The target is a response regulator transcription factor from Deinococcus soli, possibly just one domain of it.

Target sequence: MTTPTPCPACAARDVVRAAAQAKIAHLTPRQLDIARLIAQGKRNLQISLELDIGEKTVRNITAQIYAELNLNTRTELGRLVWEAE

The starting binder is a 66-residue minibinder: LSSLLDAYLSDDPDGRTRLRILRNAVRSRLGLSDEEYRRRVREHGDEVIAILDSFSDEELIGFANQ

The two are predicted to dock like this:
Amino acid sequence: MTTPTPCPACAARDVVRAAAQAKIAHLTPRQLDIARLIAQGKRNLQISLELDIGEKTVRNITAQIYAELNLNTRTELGRLVWEAE
Amino acid sequence: LSSLLDAYLSDDPDGRTRLRILRNAVRSRLGLSDEEYRRRVREHGDEVIAILDSFSDEELIGFANQ
């Protein structure tokens, strides 16, 4: 008799999600809001209009996000955000 | 978007004045309340940006004086 265990693919996805969540845990709420909008494919002007903050502020916070997460590309950021969710 | 507006607003370090002008222009063109504007940006942001691109520099500067 064996106890139920998660399927291997489910367990692997849980590990990936937990790692991604740990990486974004240090982002401020504003940084996370912007990271999520970037992951949705929204550009700086749209993010600026949506959050009612200046475009320069969006660019600055975006740079902080990339530095904090040690990322270089929008594709990397989008993947990380998707994996955490 | 308007480079003449950016020159007109040379002392706008946070871009807050520029945002107000752009919001007022879109709201005026479409007849939107503030809540309707926020929803339109959130749900149809590409269309809002296209509308902004349709304004002439003179039109945007006109909203700067309001």

The site spans helices and loop residues between target K42 and T57. It offers nonpolar side chains at L45, L49 and I53, polar ones at Q46 and S48, and acidic ones at E50, D52 and E55. All structures and outcomes here are computed from models of the interface, not measured. Each candidate is made from and compared with the working design, the best so far, which is initially the starting binder.

Binder G45, in helix 4, just grazes target Q46. With G45R, would the complex be more or less stable?

Result: Far less stable, by prediction. The binder has no reliable placement on the target, so there are no contacts to interpret. Glycine has no side chain, and arginine may simply not fit.

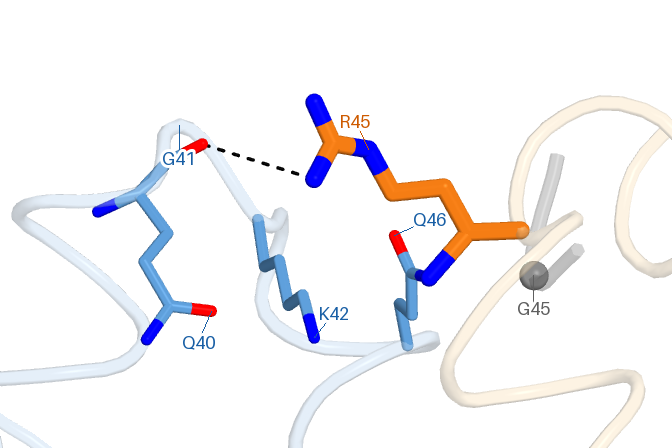
G45R near target K42 and Q46, with the old side chain gray, the new one orange and target residues blue. Here and below, any dashes link polar atoms that lie close in one sampled model; the text goes by what most predictions agree on, which may be fewer bonds.

What does G45L, at that same glycine beside target Q46, do to affinity?

Result: It lowers predicted affinity. Leucine rests against target Q46 and L49, but binder R42 loses its backbone hydrogen bond to target K42 and its contact with E50. Since charged and nonpolar replacements both fare poorly, bulk is the likely problem.

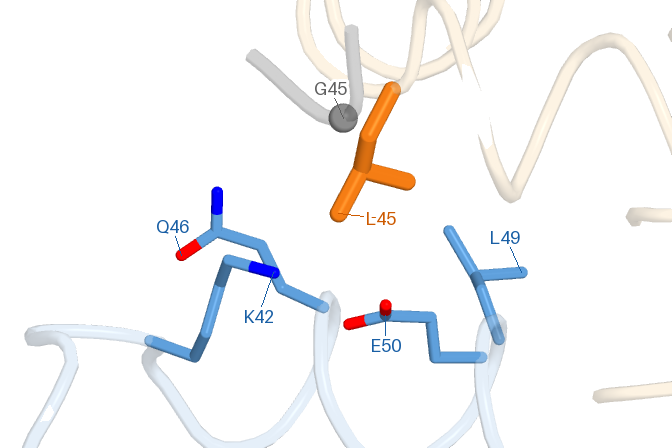
G45L with target K42, Q46, L49 and E50.

Binder R18, in helix 2, forms a salt bridge with target E55. Does R18A reduce affinity?

Result: Yes, modelled affinity decreases. Alanine makes no lasting contact with the target, so the change probably gives up the salt bridge without offering anything in return.

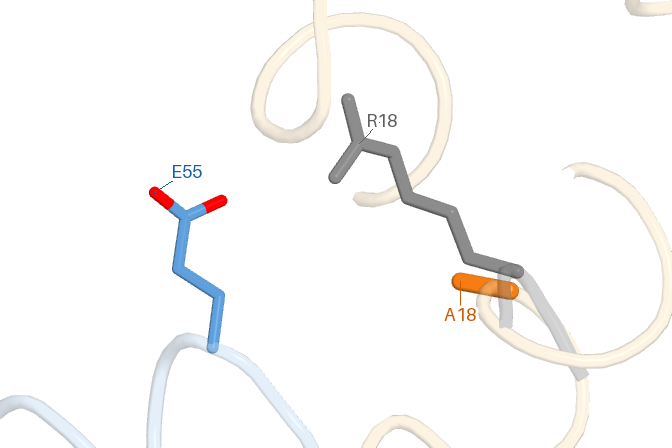
R18A with target E55.

Binder R23, also in helix 2, pairs its charge with target D52. Is binding lower or higher after R23Q?

Result: Lower, in the prediction. The glutamine and binder L52 touch target L49, and binder R20 takes up a salt bridge with target D52. However, binder L19 leaves target D52 and I53, binder R42 leaves target E50, and binder D6 approaches the like-charged target E55. R23 may help keep the wider interface aligned.

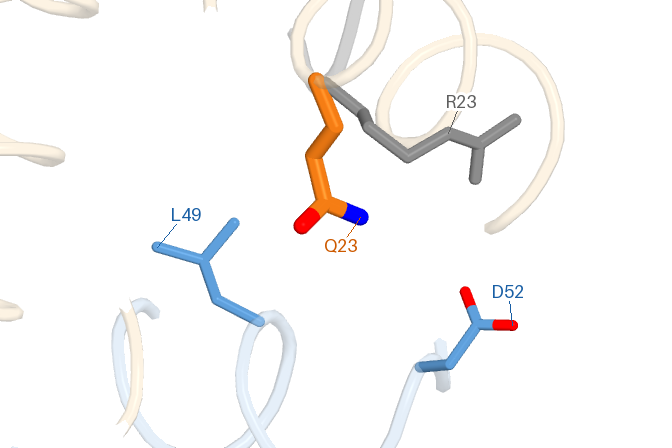
R23Q with target L49 and D52.

Binder L22, in helix 2, only brushes target L45. Would L22V make the binder better?

Result: Probably not; it looks worse in the model. Valine settles against target L49, which does not explain the decline. One possibility is that its branching next to the backbone suits a helix less well.

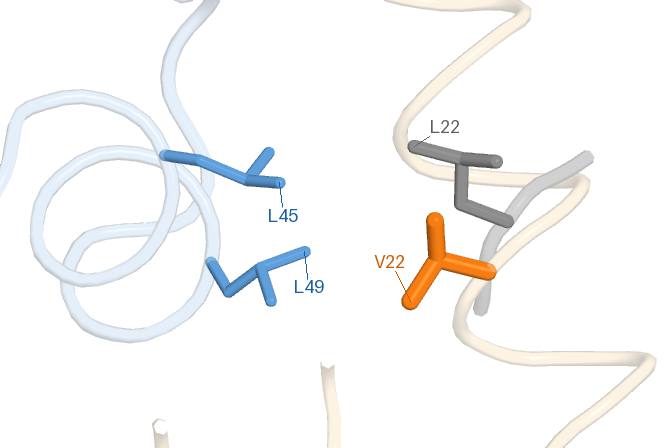
L22V with target L45 and L49.

Binder D12 sits in a loop, with no consistent target contact. Is D12W bad news for binding?

Result: Yes, predicted binding suffers. Tryptophan finds no partner either, and binder R16 loses its salt bridge to target D52 and its hydrogen bond to that residue's backbone. The effect seems indirect, perhaps through a reshaped loop.

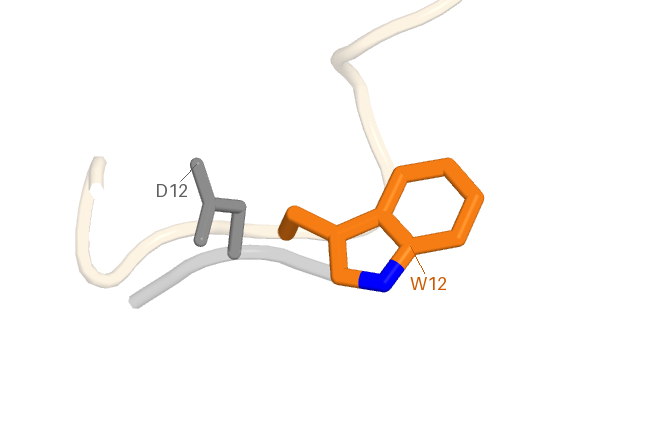
D12W, with no target residue near enough to draw.

Binder R18 still pairs with target E55. If R18H went in, would the complex be more or less stable?

Result: About equally stable, as computed, so the working design keeps arginine. Histidine has no persistent target contact, but binder L22 now meets target L49. That gain, absent with alanine, may offset the lost salt bridge.

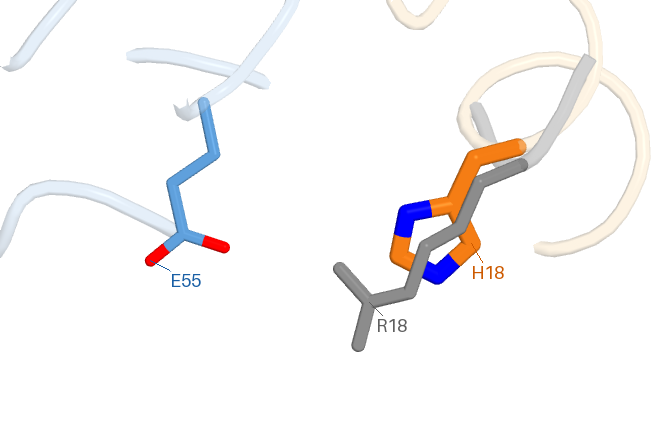
R18H with target E55.

Binder L1, in the loop at the start of the chain, lightly touches target L45. What does L1F do to affinity?

Result: Nothing meaningful; predicted affinity holds steady, and the change is not kept. Phenylalanine does not engage the target, while binder L22 gains contact with target L49. These small differences may cancel or matter little.

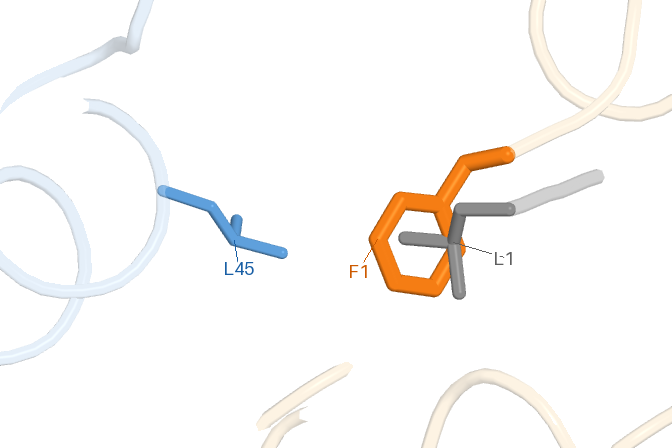
L1F with target L45.

Binder R16, in helix 2, forms a salt bridge with target D52 and hydrogen-bonds to its backbone. Does R16L reduce affinity?

Result: No, predicted affinity increases, and R16L enters the working design. Leucine only skims target D52, I53 and G54, while binder V41 gains a backbone hydrogen bond to target Q46. The binder may seat better overall, and arginine may be dispensable here because exposed salt bridges compete with water.

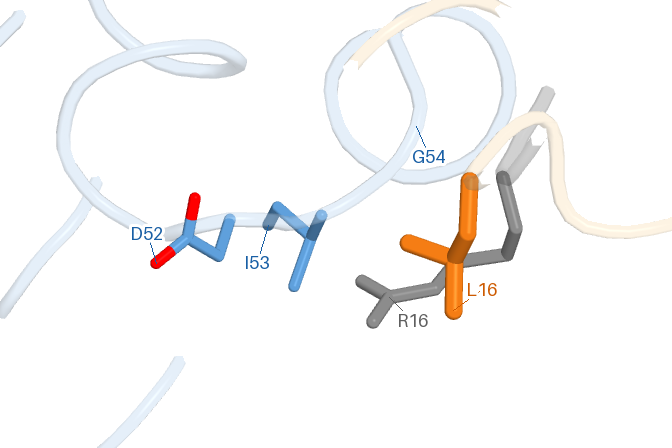
R16L with target D52, I53 and G54.

In this working design, binder R38 in helix 3 makes a salt bridge with target D52. Is binding lower or higher after R38E?

Result: Much lower, by prediction. Glutamate holds no target contact, binder R18 parts from target E55, and binder L19 comes away from target D52 and I53. A new bridge from binder R20 to target D52 does not make up for this. The acidic patch probably repels the reversed charge.

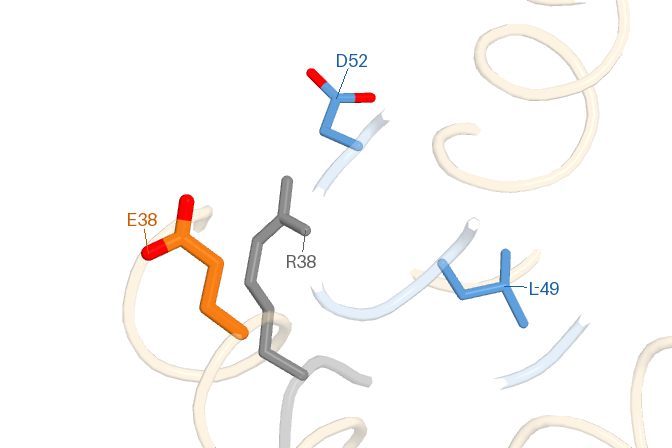
R38E with target L49 and D52.

Binder L19, in helix 2, nestles among target S48, L49, D52 and I53. Would L19H make the binder better?

Result: Probably not; the prediction is worse. Histidine keeps those contacts except S48, and hydrogen-bonds to target D52 and the backbone of I53. Those bonds may not repay the cost of fitting a rigid, polar ring here and stripping away its water.

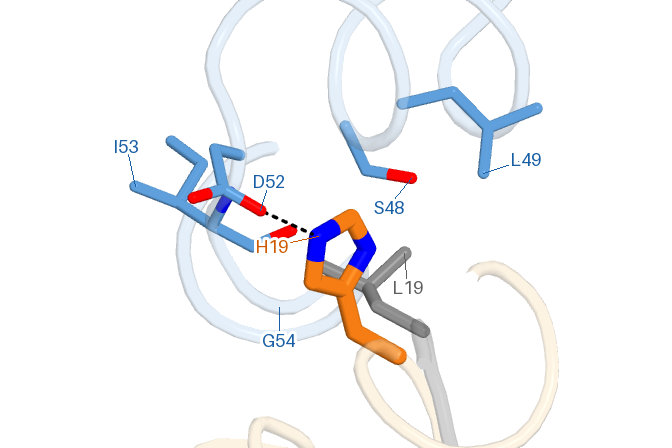
L19H with target S48, L49, D52 and I53.

Is R18W, which replaces the binder's salt-bridge partner for target E55, bad news for binding?

Result: Yes, modelled binding suffers greatly. Tryptophan gains no firm hold on the target, and the binder shifts position. Since histidine also forgoes the bridge yet is tolerated, the large ring is a likelier cause than the lost charge alone.

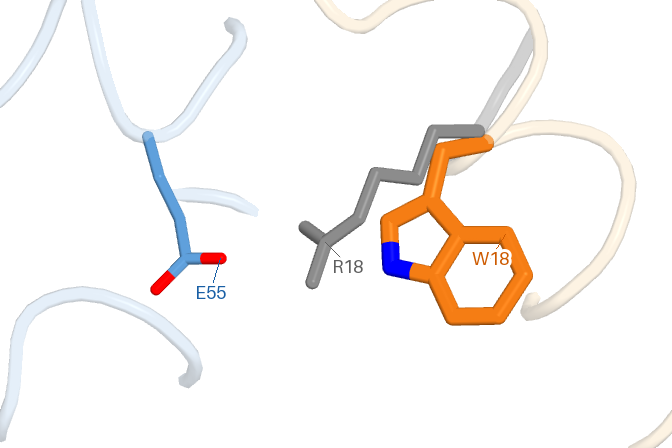
R18W with target E55.

Binder Y37, in helix 3, makes only glancing contact with target L49. With Y37M, would the complex be more or less stable?

Result: It is predicted to be far less stable, and no dependable bound arrangement emerges. So light a contact does not explain this; the aromatic ring may support the binder's own fold.

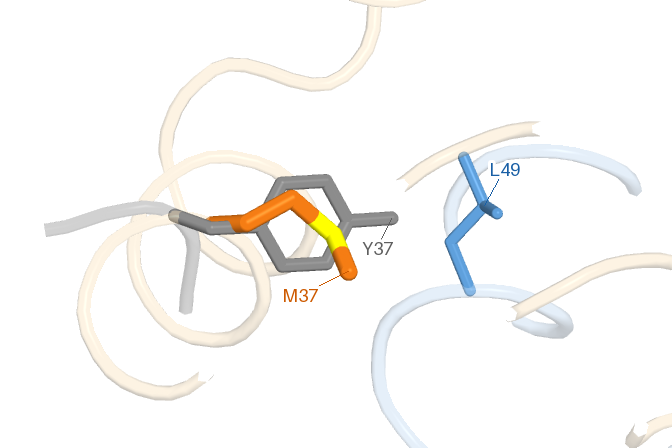
Y37M laid onto the earlier design's pose, with target L49.

Binder L19 still lies against target S48, L49, D52 and I53. What does L19T do to affinity?

Result: It raises predicted affinity, and L19T joins R16L in the working design. Threonine touches target L49 and I53 and hydrogen-bonds to the I53 backbone. Binder D14 gains a backbone-to-backbone hydrogen bond with target K56, and binder R20 a salt bridge with target D52. Histidine also bonds to that I53 backbone, so threonine's advantage may be its compactness, which could let the surfaces draw closer.

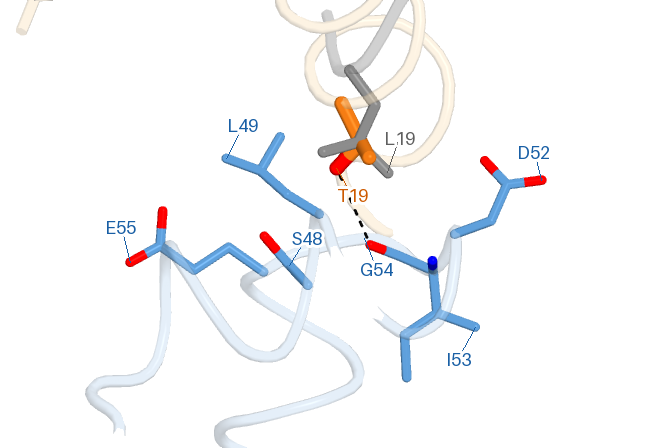
L19T with target S48, L49, D52 and I53.

Binder D14, in a loop, now bonds through its backbone to the backbone of target K56. Does D14W reduce affinity?

Result: No, computed affinity seems steady, and aspartate stays. Tryptophan preserves the hydrogen bond and also leans on target K56, to no clear benefit. The backbone probably matters more here than the side chain.

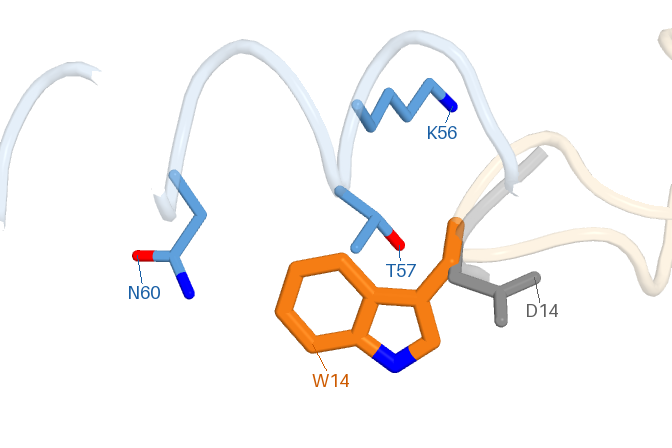
D14W with target K56, T57 and N60.

Binder R23 retains its salt bridge with target D52. Is binding lower or higher after R23H?

Result: Far lower, in the model. Histidine hydrogen-bonds to target S48 and the backbone of L45, and touches L49, but the salt bridge goes, as does the bond between binder D14 and target K56. As with glutamine, a shorter, largely uncharged side chain seems unable to replace arginine.

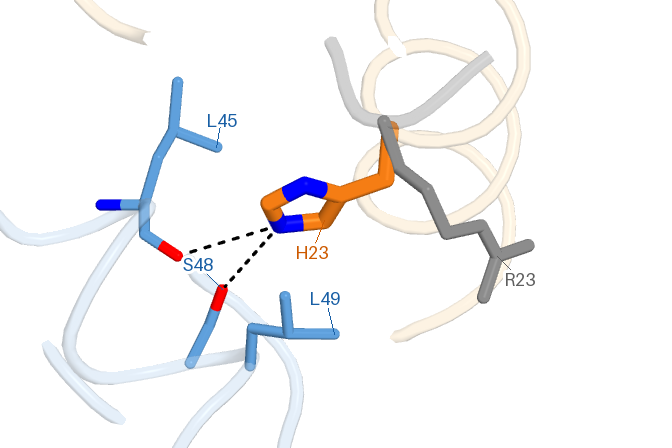
R23H with target L45, S48 and L49, the old binder laid onto the new pose.

Would D14P, at the loop residue that bonds to the backbone of target K56, make the binder better?

Result: Probably not; it is predicted to be far worse. Proline makes no stable target contact, binder L16 and T19 lose their packing against target I53, and binder R20 loses its bridge to target D52. Unlike aspartate and tryptophan, proline lacks a backbone NH and tightly restricts the chain, either of which could undo the bond.

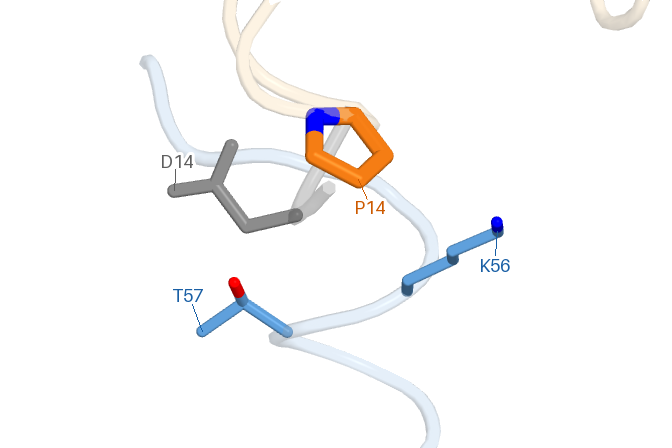
D14P with target K56 and T57.

The best design carries R16L and L19T. It is predicted to be far better than the start, with a confidently modelled interface.

Final sequence: LSSLLDAYLSDDPDGLTRTRILRNAVRSRLGLSDEEYRRRVREHGDEVIAILDSFSDEELIGFANQ

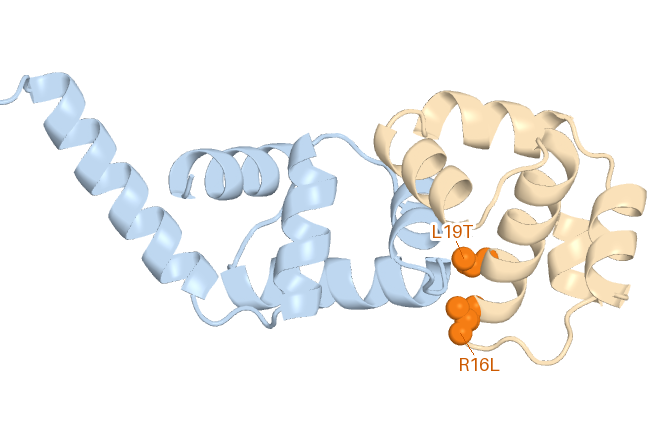
The final complex, with the target pale blue, the binder pale orange and the side chains changed by R16L and L19T as orange spheres.

The predictions favor a binder that meets this target's acidic residues with well-placed arginines: binder R20 and especially R23 at target D52, and binder R18 at target E55, although histidine is tolerated there. Near target I53, they favor leucine at binder position 16 and a small, hydrogen-bonding threonine at 19. Binder position 14 needs a backbone able to bond with target K56, and accepts aspartate or tryptophan. Binder V41 and R42 cover target L49 and E50 and make backbone hydrogen bonds to Q46 and K42, while the nonpolar binder residues L1 and I49 cover target L45.

On the binder, the predictions disfavor bulk at 45, negative charge at 38, proline at 14, tryptophan at 12 or 18, alanine at 18, histidine at 19, and glutamine or histidine at 23. They also favor keeping L22 and Y37, despite their slight contact with the target. A new contact appears worth having only when the rest of the interface accommodates it.